# Nanobody replacements at a methyltransferase interface

The target is phosphatidylethanolamine/phosphatidyl-N-methylethanolamine N-methyltransferase.

Target sequence: MGGLRLKERLGKKFDEEIRFFKGMMQGPRIVGSIVPTSSITARRMASIVNPNSGLPVLELGPGTGAITKAILQRGVKPENLVAIEYSTDFYEHLVRMYPGVNVINGDAFNLDKTLAHMEGQKFDSAVSAVPLLNFPMQARTAMLESILDRLPHGRPFLQISYGAVSPIIARPDRYHIQHFDFIVRNIPPAQLWIYRRS

Starting nanobody, numbered sequentially along the chain: QVQLVETGGGLVQPGGSLRLSCTASGYNFSSDPMNWVRQAPGKGLEWLSGINSGGSIAYYVDSVKGRFTISRDNAKNTLYLQMNSLQPDDTAVYFCARLGFDFKFWSEILYWGQGTQVTVSS

Predicted complex (target, then binder):
Amino acid sequence: MGGLRLKERLGKKFDEEIRFFKGMMQGPRIVGSIVPTSSITARRMASIVNPNSGLPVLELGPGTGAITKAILQRGVKPENLVAIEYSTDFYEHLVRMYPGVNVINGDAFNLDKTLAHMEGQKFDSAVSAVPLLNFPMQARTAMLESILDRLPHGRPFLQISYGAVSPIIARPDRYHIQHFDFIVRNIPPAQLWIYRRS
Amino acid sequence: QVQLVETGGGLVQPGGSLRLSCTASGYNFSSDPMNWVRQAPGKGLEWLSGINSGGSIAYYVDSVKGRFTISRDNAKNTLYLQMNSLQPDDTAVYFCARLGFDFKFWSEILYWGQGTQVTVSS
């Protein structure tokens, strides 16, 4: 069999994300990729955004920018998209690929610091690909509360997850949890969850 | 460093069975979910099955439900796929995949093995 190239194993629709990730990993025996966000998944996530609300959209953990692209294709002007990316490499990629988008190299778990230059700013909605399952529940709930405090009442925070249940524990007196969609064709299959202030 | 090695592929007649193994090293196997994915000739990747870190919950795509069984032995760092009632359209390269977290990229990473060929043919 020999060593098949990652590109050949993962198929053409992931080629750009695979190529970018392979260049960053720099290992002779590592075969890995960022979990690809299919265009179907990205469009579904972007569907909760209202581009005509007069408020910017908040994006958390965009990675290679599949969801970023879908939000812009929904009609959000680049100057009305604020994207927070922790990885310096992904940050630099996003700045190059999406001129005019407000890309911040920062921590989505500390929005008071990361968005200090936008104190008091409300957002239309928030869309997140932050891998919440890898963080303690206290951090997940704190991030959710911080995001919801920055949305008008009733506006959604959308989170993608690869677990079977909501990545954030229910607190019905504080926020509502909605299972928004299940994307069978994603690899791995993905769950979409919406959170709104109670 | 992280290594996933699939074994157990081969040539089998329609209706036959095979058991695939995936031996993991270089990380804490018991901490992460595991998956089986295949690629048939000329086709894209198809997710088949997943299992949680403890091995108590398994998921399947409809086309393999009832024929394939995923399991894991965390003491042996090994993931399994028991495949029964194999048909010619099950012919593919089969990969195990680990959904892990890469702290440098702050991202979930899907780590892949090299794959093992399964051929179902008369």

All structures and outcomes described here are computed predictions, not measurements.

## CDR3 along target residues 30–35

In terms of predicted binding, Y111T is a large step backward from the starting design. The binder's Y111, in CDR3, only grazes target I30, V31 and G32, yet the threonine design cannot be placed reliably on the target. Such light contacts do not explain the loss.

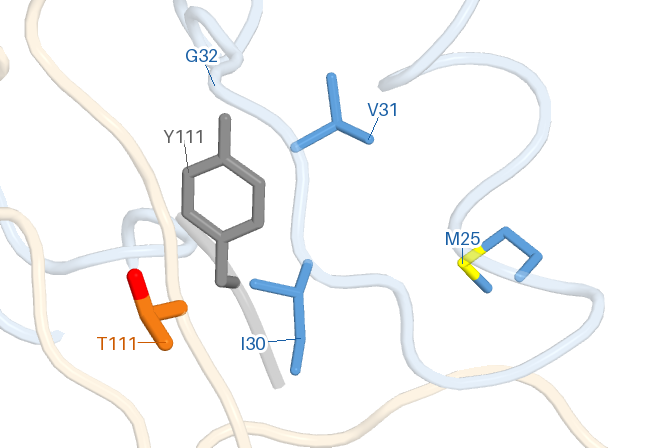
Y111T beside target I30, V31 and G32, with the old side chain gray, the new one orange and target residues blue. These views use one predicted model apiece and draw its polar contacts as dashes; the discussion ignores those that don't recur across predictions.

The computed outcome for L110G, again compared with the start, is a large loss. The binder's L110 makes a backbone hydrogen bond with target S33 and rests against I187 and P188. With glycine, no dependable complex emerges, probably because the hydrophobic packing disappears and the backbone becomes more flexible.

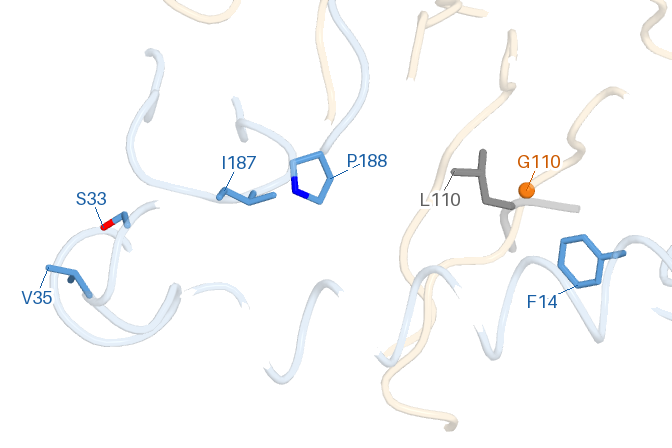
L110G with target S33, V35, I187 and P188.

## CDR3 and the surface around target N134

D102G, when compared with the start, produces far looser predicted binding. The binder's D102 has no consistent partner on the target, but the glycine design's placement is uncertain. The aspartate may help shape CDR3, although the contacts cannot show this.

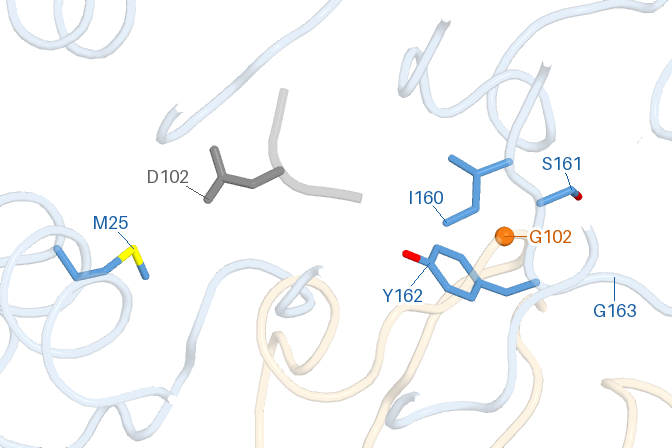
D102G laid onto the earlier design's pose, with target M25, S161 and Y162.

The binder bearing F101Q is expected to engage the target far less tightly than the start does. Its F101 ring lies against target P131, N134 and F135, whereas glutamine yields no convincing binding mode. A flexible amide is probably a poor match for the proline and phenylalanine rings.

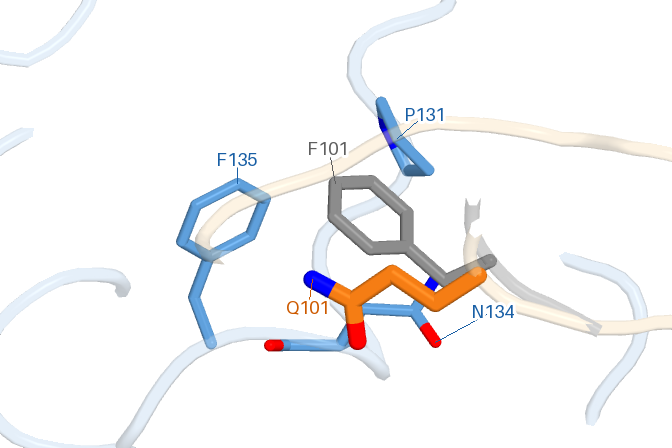
F101Q laid onto the earlier design's pose, with target P131, N134 and F135.

It would seem that E108N leaves predicted affinity higher. The binder's E108 lies against target P131 and Y162. Asparagine gives up those contacts, keeps the backbone hydrogen bond to target V35, packs against that valine and hydrogen-bonds to N134. Elsewhere, binder Y59 gains a hydrogen bond to the backbone of target Y162, while binder L99 and W106 reach target P188 and F109, respectively. A neutral amide may suit these largely nonpolar surroundings better than a charge. E108N is carried forward.

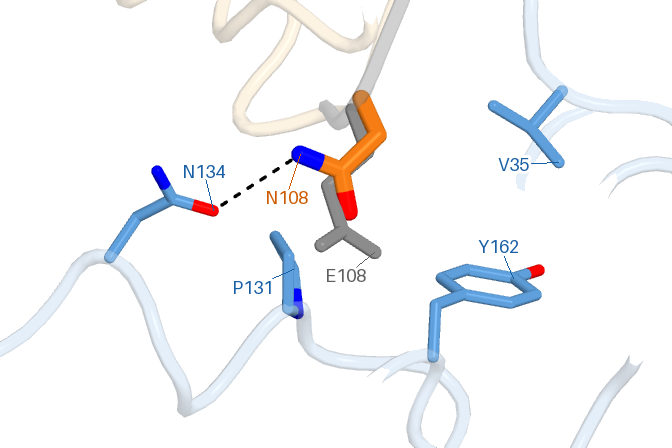
E108N with target V35, P131, N134 and Y162.

With N108Y installed, the binder is predicted to be about equivalent to the E108N design. Tyrosine retains both interactions with target V35, adds packing against P131 and Y162, and trades the hydrogen bond to N134 for one to the L133 backbone. That two such different neutral residues fare alike suggests that glutamate's charge is the drawback here. Asparagine stays.

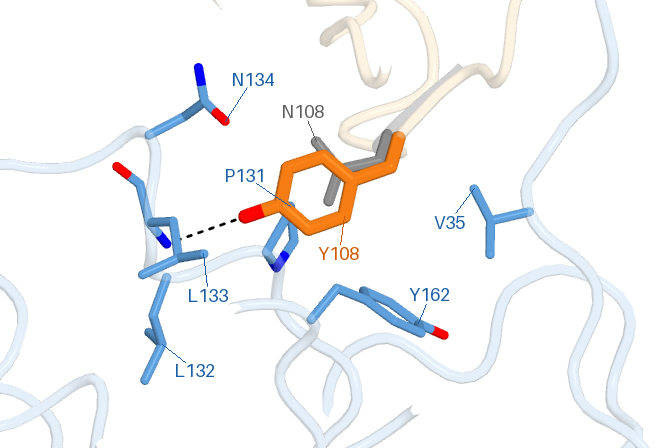
N108Y with target V35, P131, L133, N134 and Y162.

## CDR3 near target F21 and Y86

For modelled binding, I109L is a step down from the best design so far. The binder's I109 fits against target F21, G32, S33 and I34, while leucine keeps only F21 and I34. The binder shifts, and among the lost contacts is the backbone hydrogen bond between its N108 and target V35. Isoleucine's branching close to the backbone may hold this stretch in register.

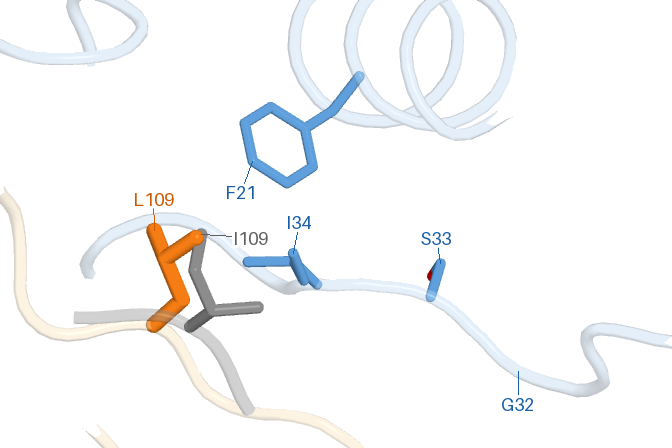
I109L with target F21, G32, S33 and I34.

The predicted result of W106I, set against the E108N design, is a loss. The binder's W106 spans target Y86, F109 and F135, but isoleucine fails to reach F109. Binder I109 also loses touch with target G32 and S33. This aromatic patch seems to call for tryptophan's broad ring system.

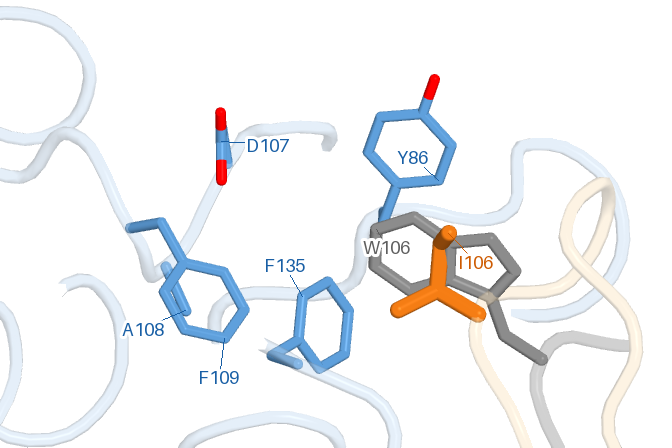
W106I with target Y86, F109 and F135.

F103P, compared with the best design so far, produces tighter computed binding. Both residues at binder position 103 only brush target Y86, and binder Y111 loses its packing against target I30, so the contacts do not account for the gain. Proline may stiffen CDR3 in a suitable shape. F103P is kept alongside E108N.

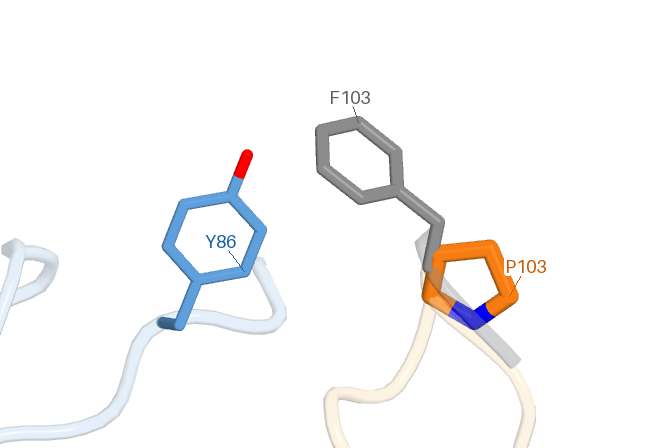
F103P beside target Y86.

The binder bearing I109L on this new background is predicted to hold the target less tightly than E108N/F103P does. Of isoleucine's target partners, leucine now retains only F21, and the backbone hydrogen bond from binder N108 to target V35 disappears again. Since the two side chains are isomers, shape appears to matter here beyond size and hydrophobicity.

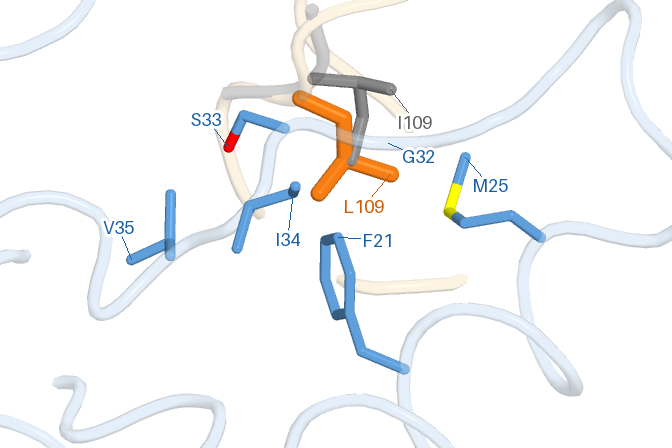
I109L with target F21, M25 and G32 through V35.

## CDR3 near target F135 and P188

F101N appears to leave computed affinity far lower than that of E108N/F103P. The binder gives up the ring that covers target P131, N134 and F135, and has no trustworthy placement. As with glutamine, an amide seems unable to replace that nonpolar surface.

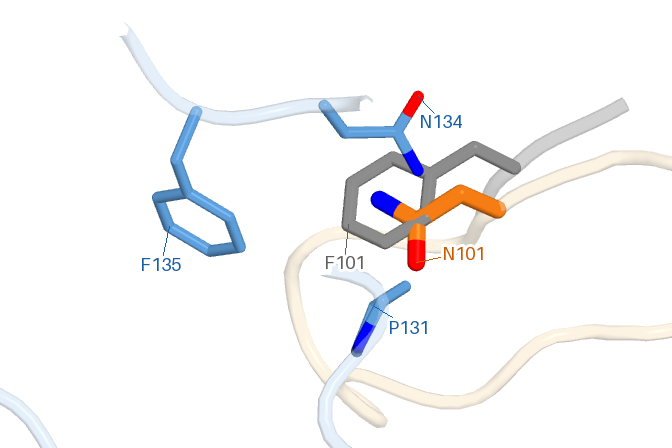
F101N with target P131, N134 and F135.

With F101S installed, the nanobody is expected to be a far inferior binder. Serine hydrogen-bonds to target N134, but the ring's packing is gone, and binder N108 loses its own bond to that residue. All three polar replacements at binder position 101 fare badly, which suggests that covering target P131 and F135 is worth more than a hydrogen bond.

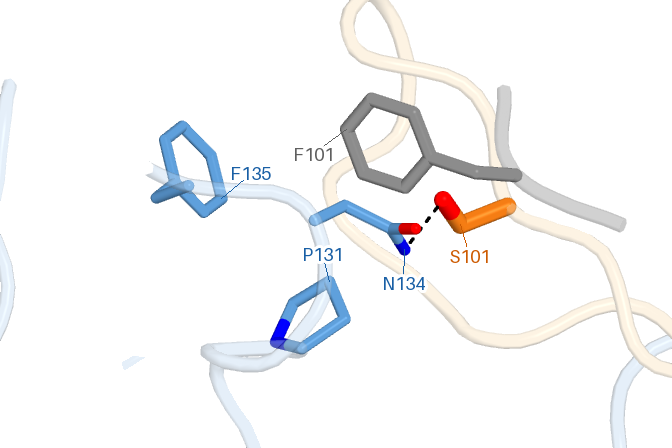
F101S with target P131, N134 and F135.

In terms of predicted binding, L99F is a step backward from the best design so far. The binder's L99 touches target P188, and phenylalanine reaches Y162 as well. However, the binder moves, and its F101 and F105 lose contact with target F135 and D89, respectively. The larger ring probably finds room at the expense of other packing.

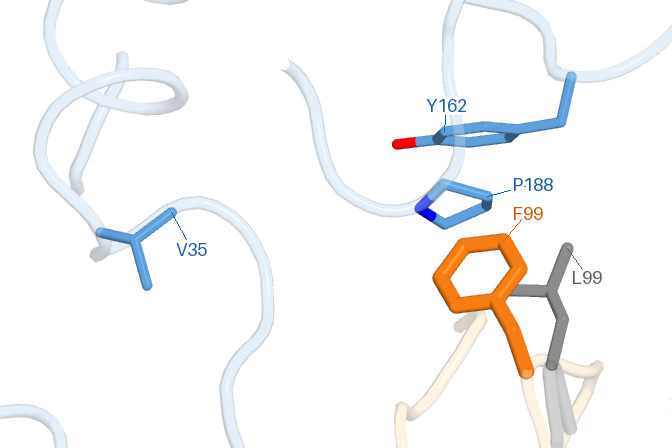
L99F with target V35, Y162 and P188.

The modelled outcome for L110G, now with E108N/F103P as the comparison, is a large loss. The binder's leucine here nestles against target V35, I187 and P188 while its backbone pairs with S33. Glycine again leaves the complex poorly defined, so the retained replacements do not appear to make this anchor dispensable.

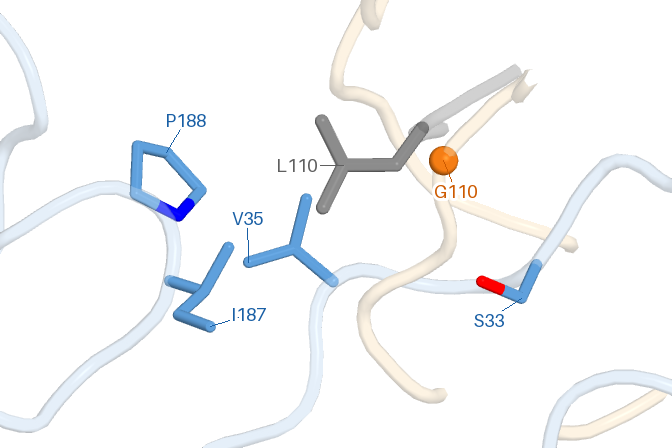
L110G laid onto the earlier design's pose, with target S33, V35, I187 and P188.

G100V, compared with the best design so far, produces much looser predicted binding. The binder's G100 makes no lasting target contact, and the valine design settles into no reliable position. Contacts offer no explanation, but CDR3 may need glycine's small size or backbone freedom here.

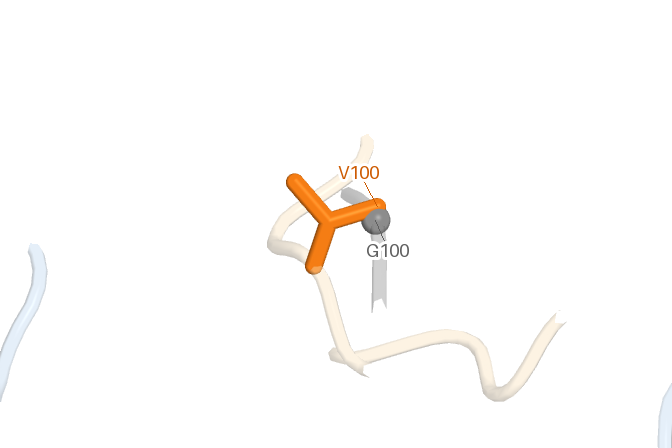
G100V, with no target residue close enough to be drawn.

The binder bearing L110H is computed to engage the target far less tightly than E108N/F103P does. Leucine's fit against target V35, I187 and P188 gives way to an uncertain arrangement. Histidine supplies the bulk that glycine lacks, but it is flat and polar, so this patch probably prefers an aliphatic side chain.

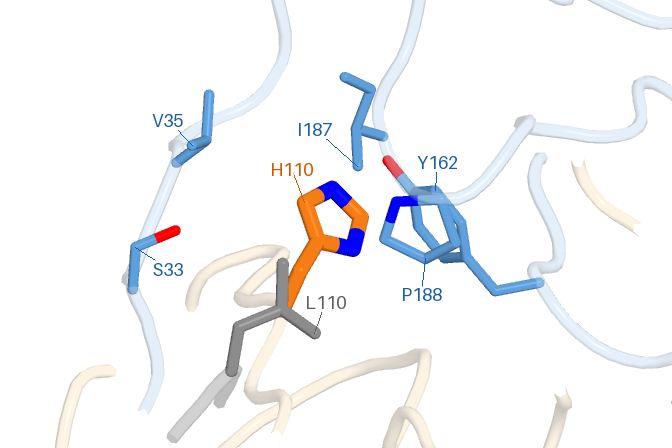
L110H with target S33, V35, Y162, I187 and P188.

## CDR2 near target Y162 and A164

It would seem that Y59M leaves predicted affinity higher than that of the best design so far. The binder's Y59 hydrogen-bonds to the backbone of target Y162, whereas methionine rests against target A164. A flexible, nonpolar side chain may fit beside the small alanine well enough to outweigh the lost bond. Y59M is retained.

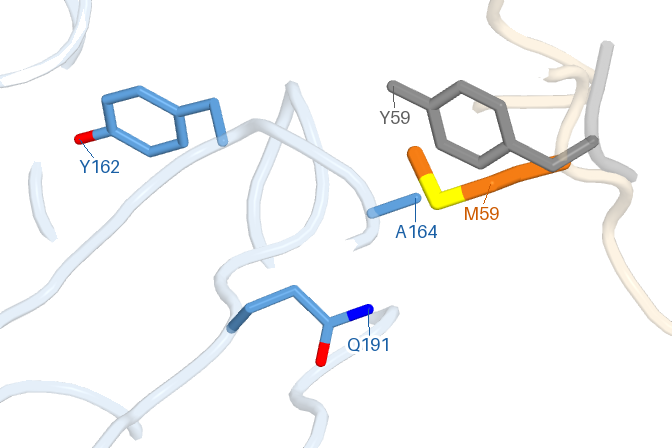
Y59M with target Y162, A164 and Q191.

## The whole interface

The best design overall is Y59M/F103P/E108N, with a confidently modelled interface and far better predicted binding than the start.

Final sequence: QVQLVETGGGLVQPGGSLRLSCTASGYNFSSDPMNWVRQAPGKGLEWLSGINSGGSIAMYVDSVKGRFTISRDNAKNTLYLQMNSLQPDDTAVYFCARLGFDPKFWSNILYWGQGTQVTVSS

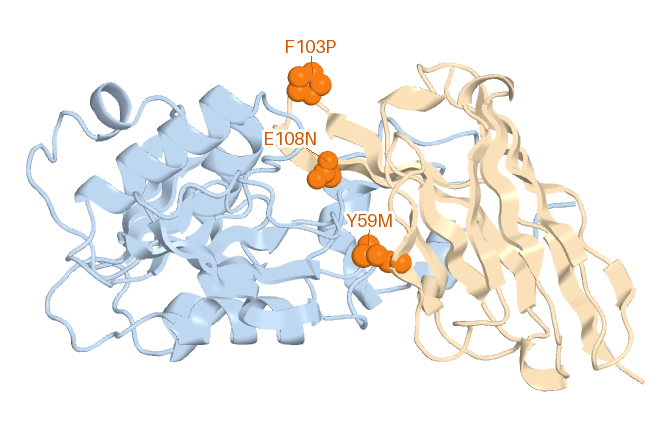
The final complex, with the target pale blue, the binder pale orange and side chains that differ from the start as orange spheres.

The predictions favor a binder whose CDR3 presents well-fitted hydrophobic side chains: F101 against target P131 and F135, W106 across target Y86, F109 and F135, I109 against target F21 and G32 through I34, and L110 against target V35, I187 and P188. Backbone hydrogen bonds join binder positions 108 and 110 to target V35 and S33. Around this core, binder K104 forms a salt bridge with target D89, and framework residues L45, W47 and W112 add packing, though no replacement tests these.

They also favor a neutral, hydrogen-bonding residue at binder position 108, where asparagine and tyrosine do about equally well, along with proline at 103 and methionine at 59. The binder choices to avoid are glutamate at 108, polar residues at 101, glycine or histidine at 110, the smaller isoleucine at 106, leucine at 109 and the bulkier phenylalanine at 99. Binder G100, D102 and Y111 are best kept despite having little contact with the target, since the replacement tried at each sharply weakens predicted binding.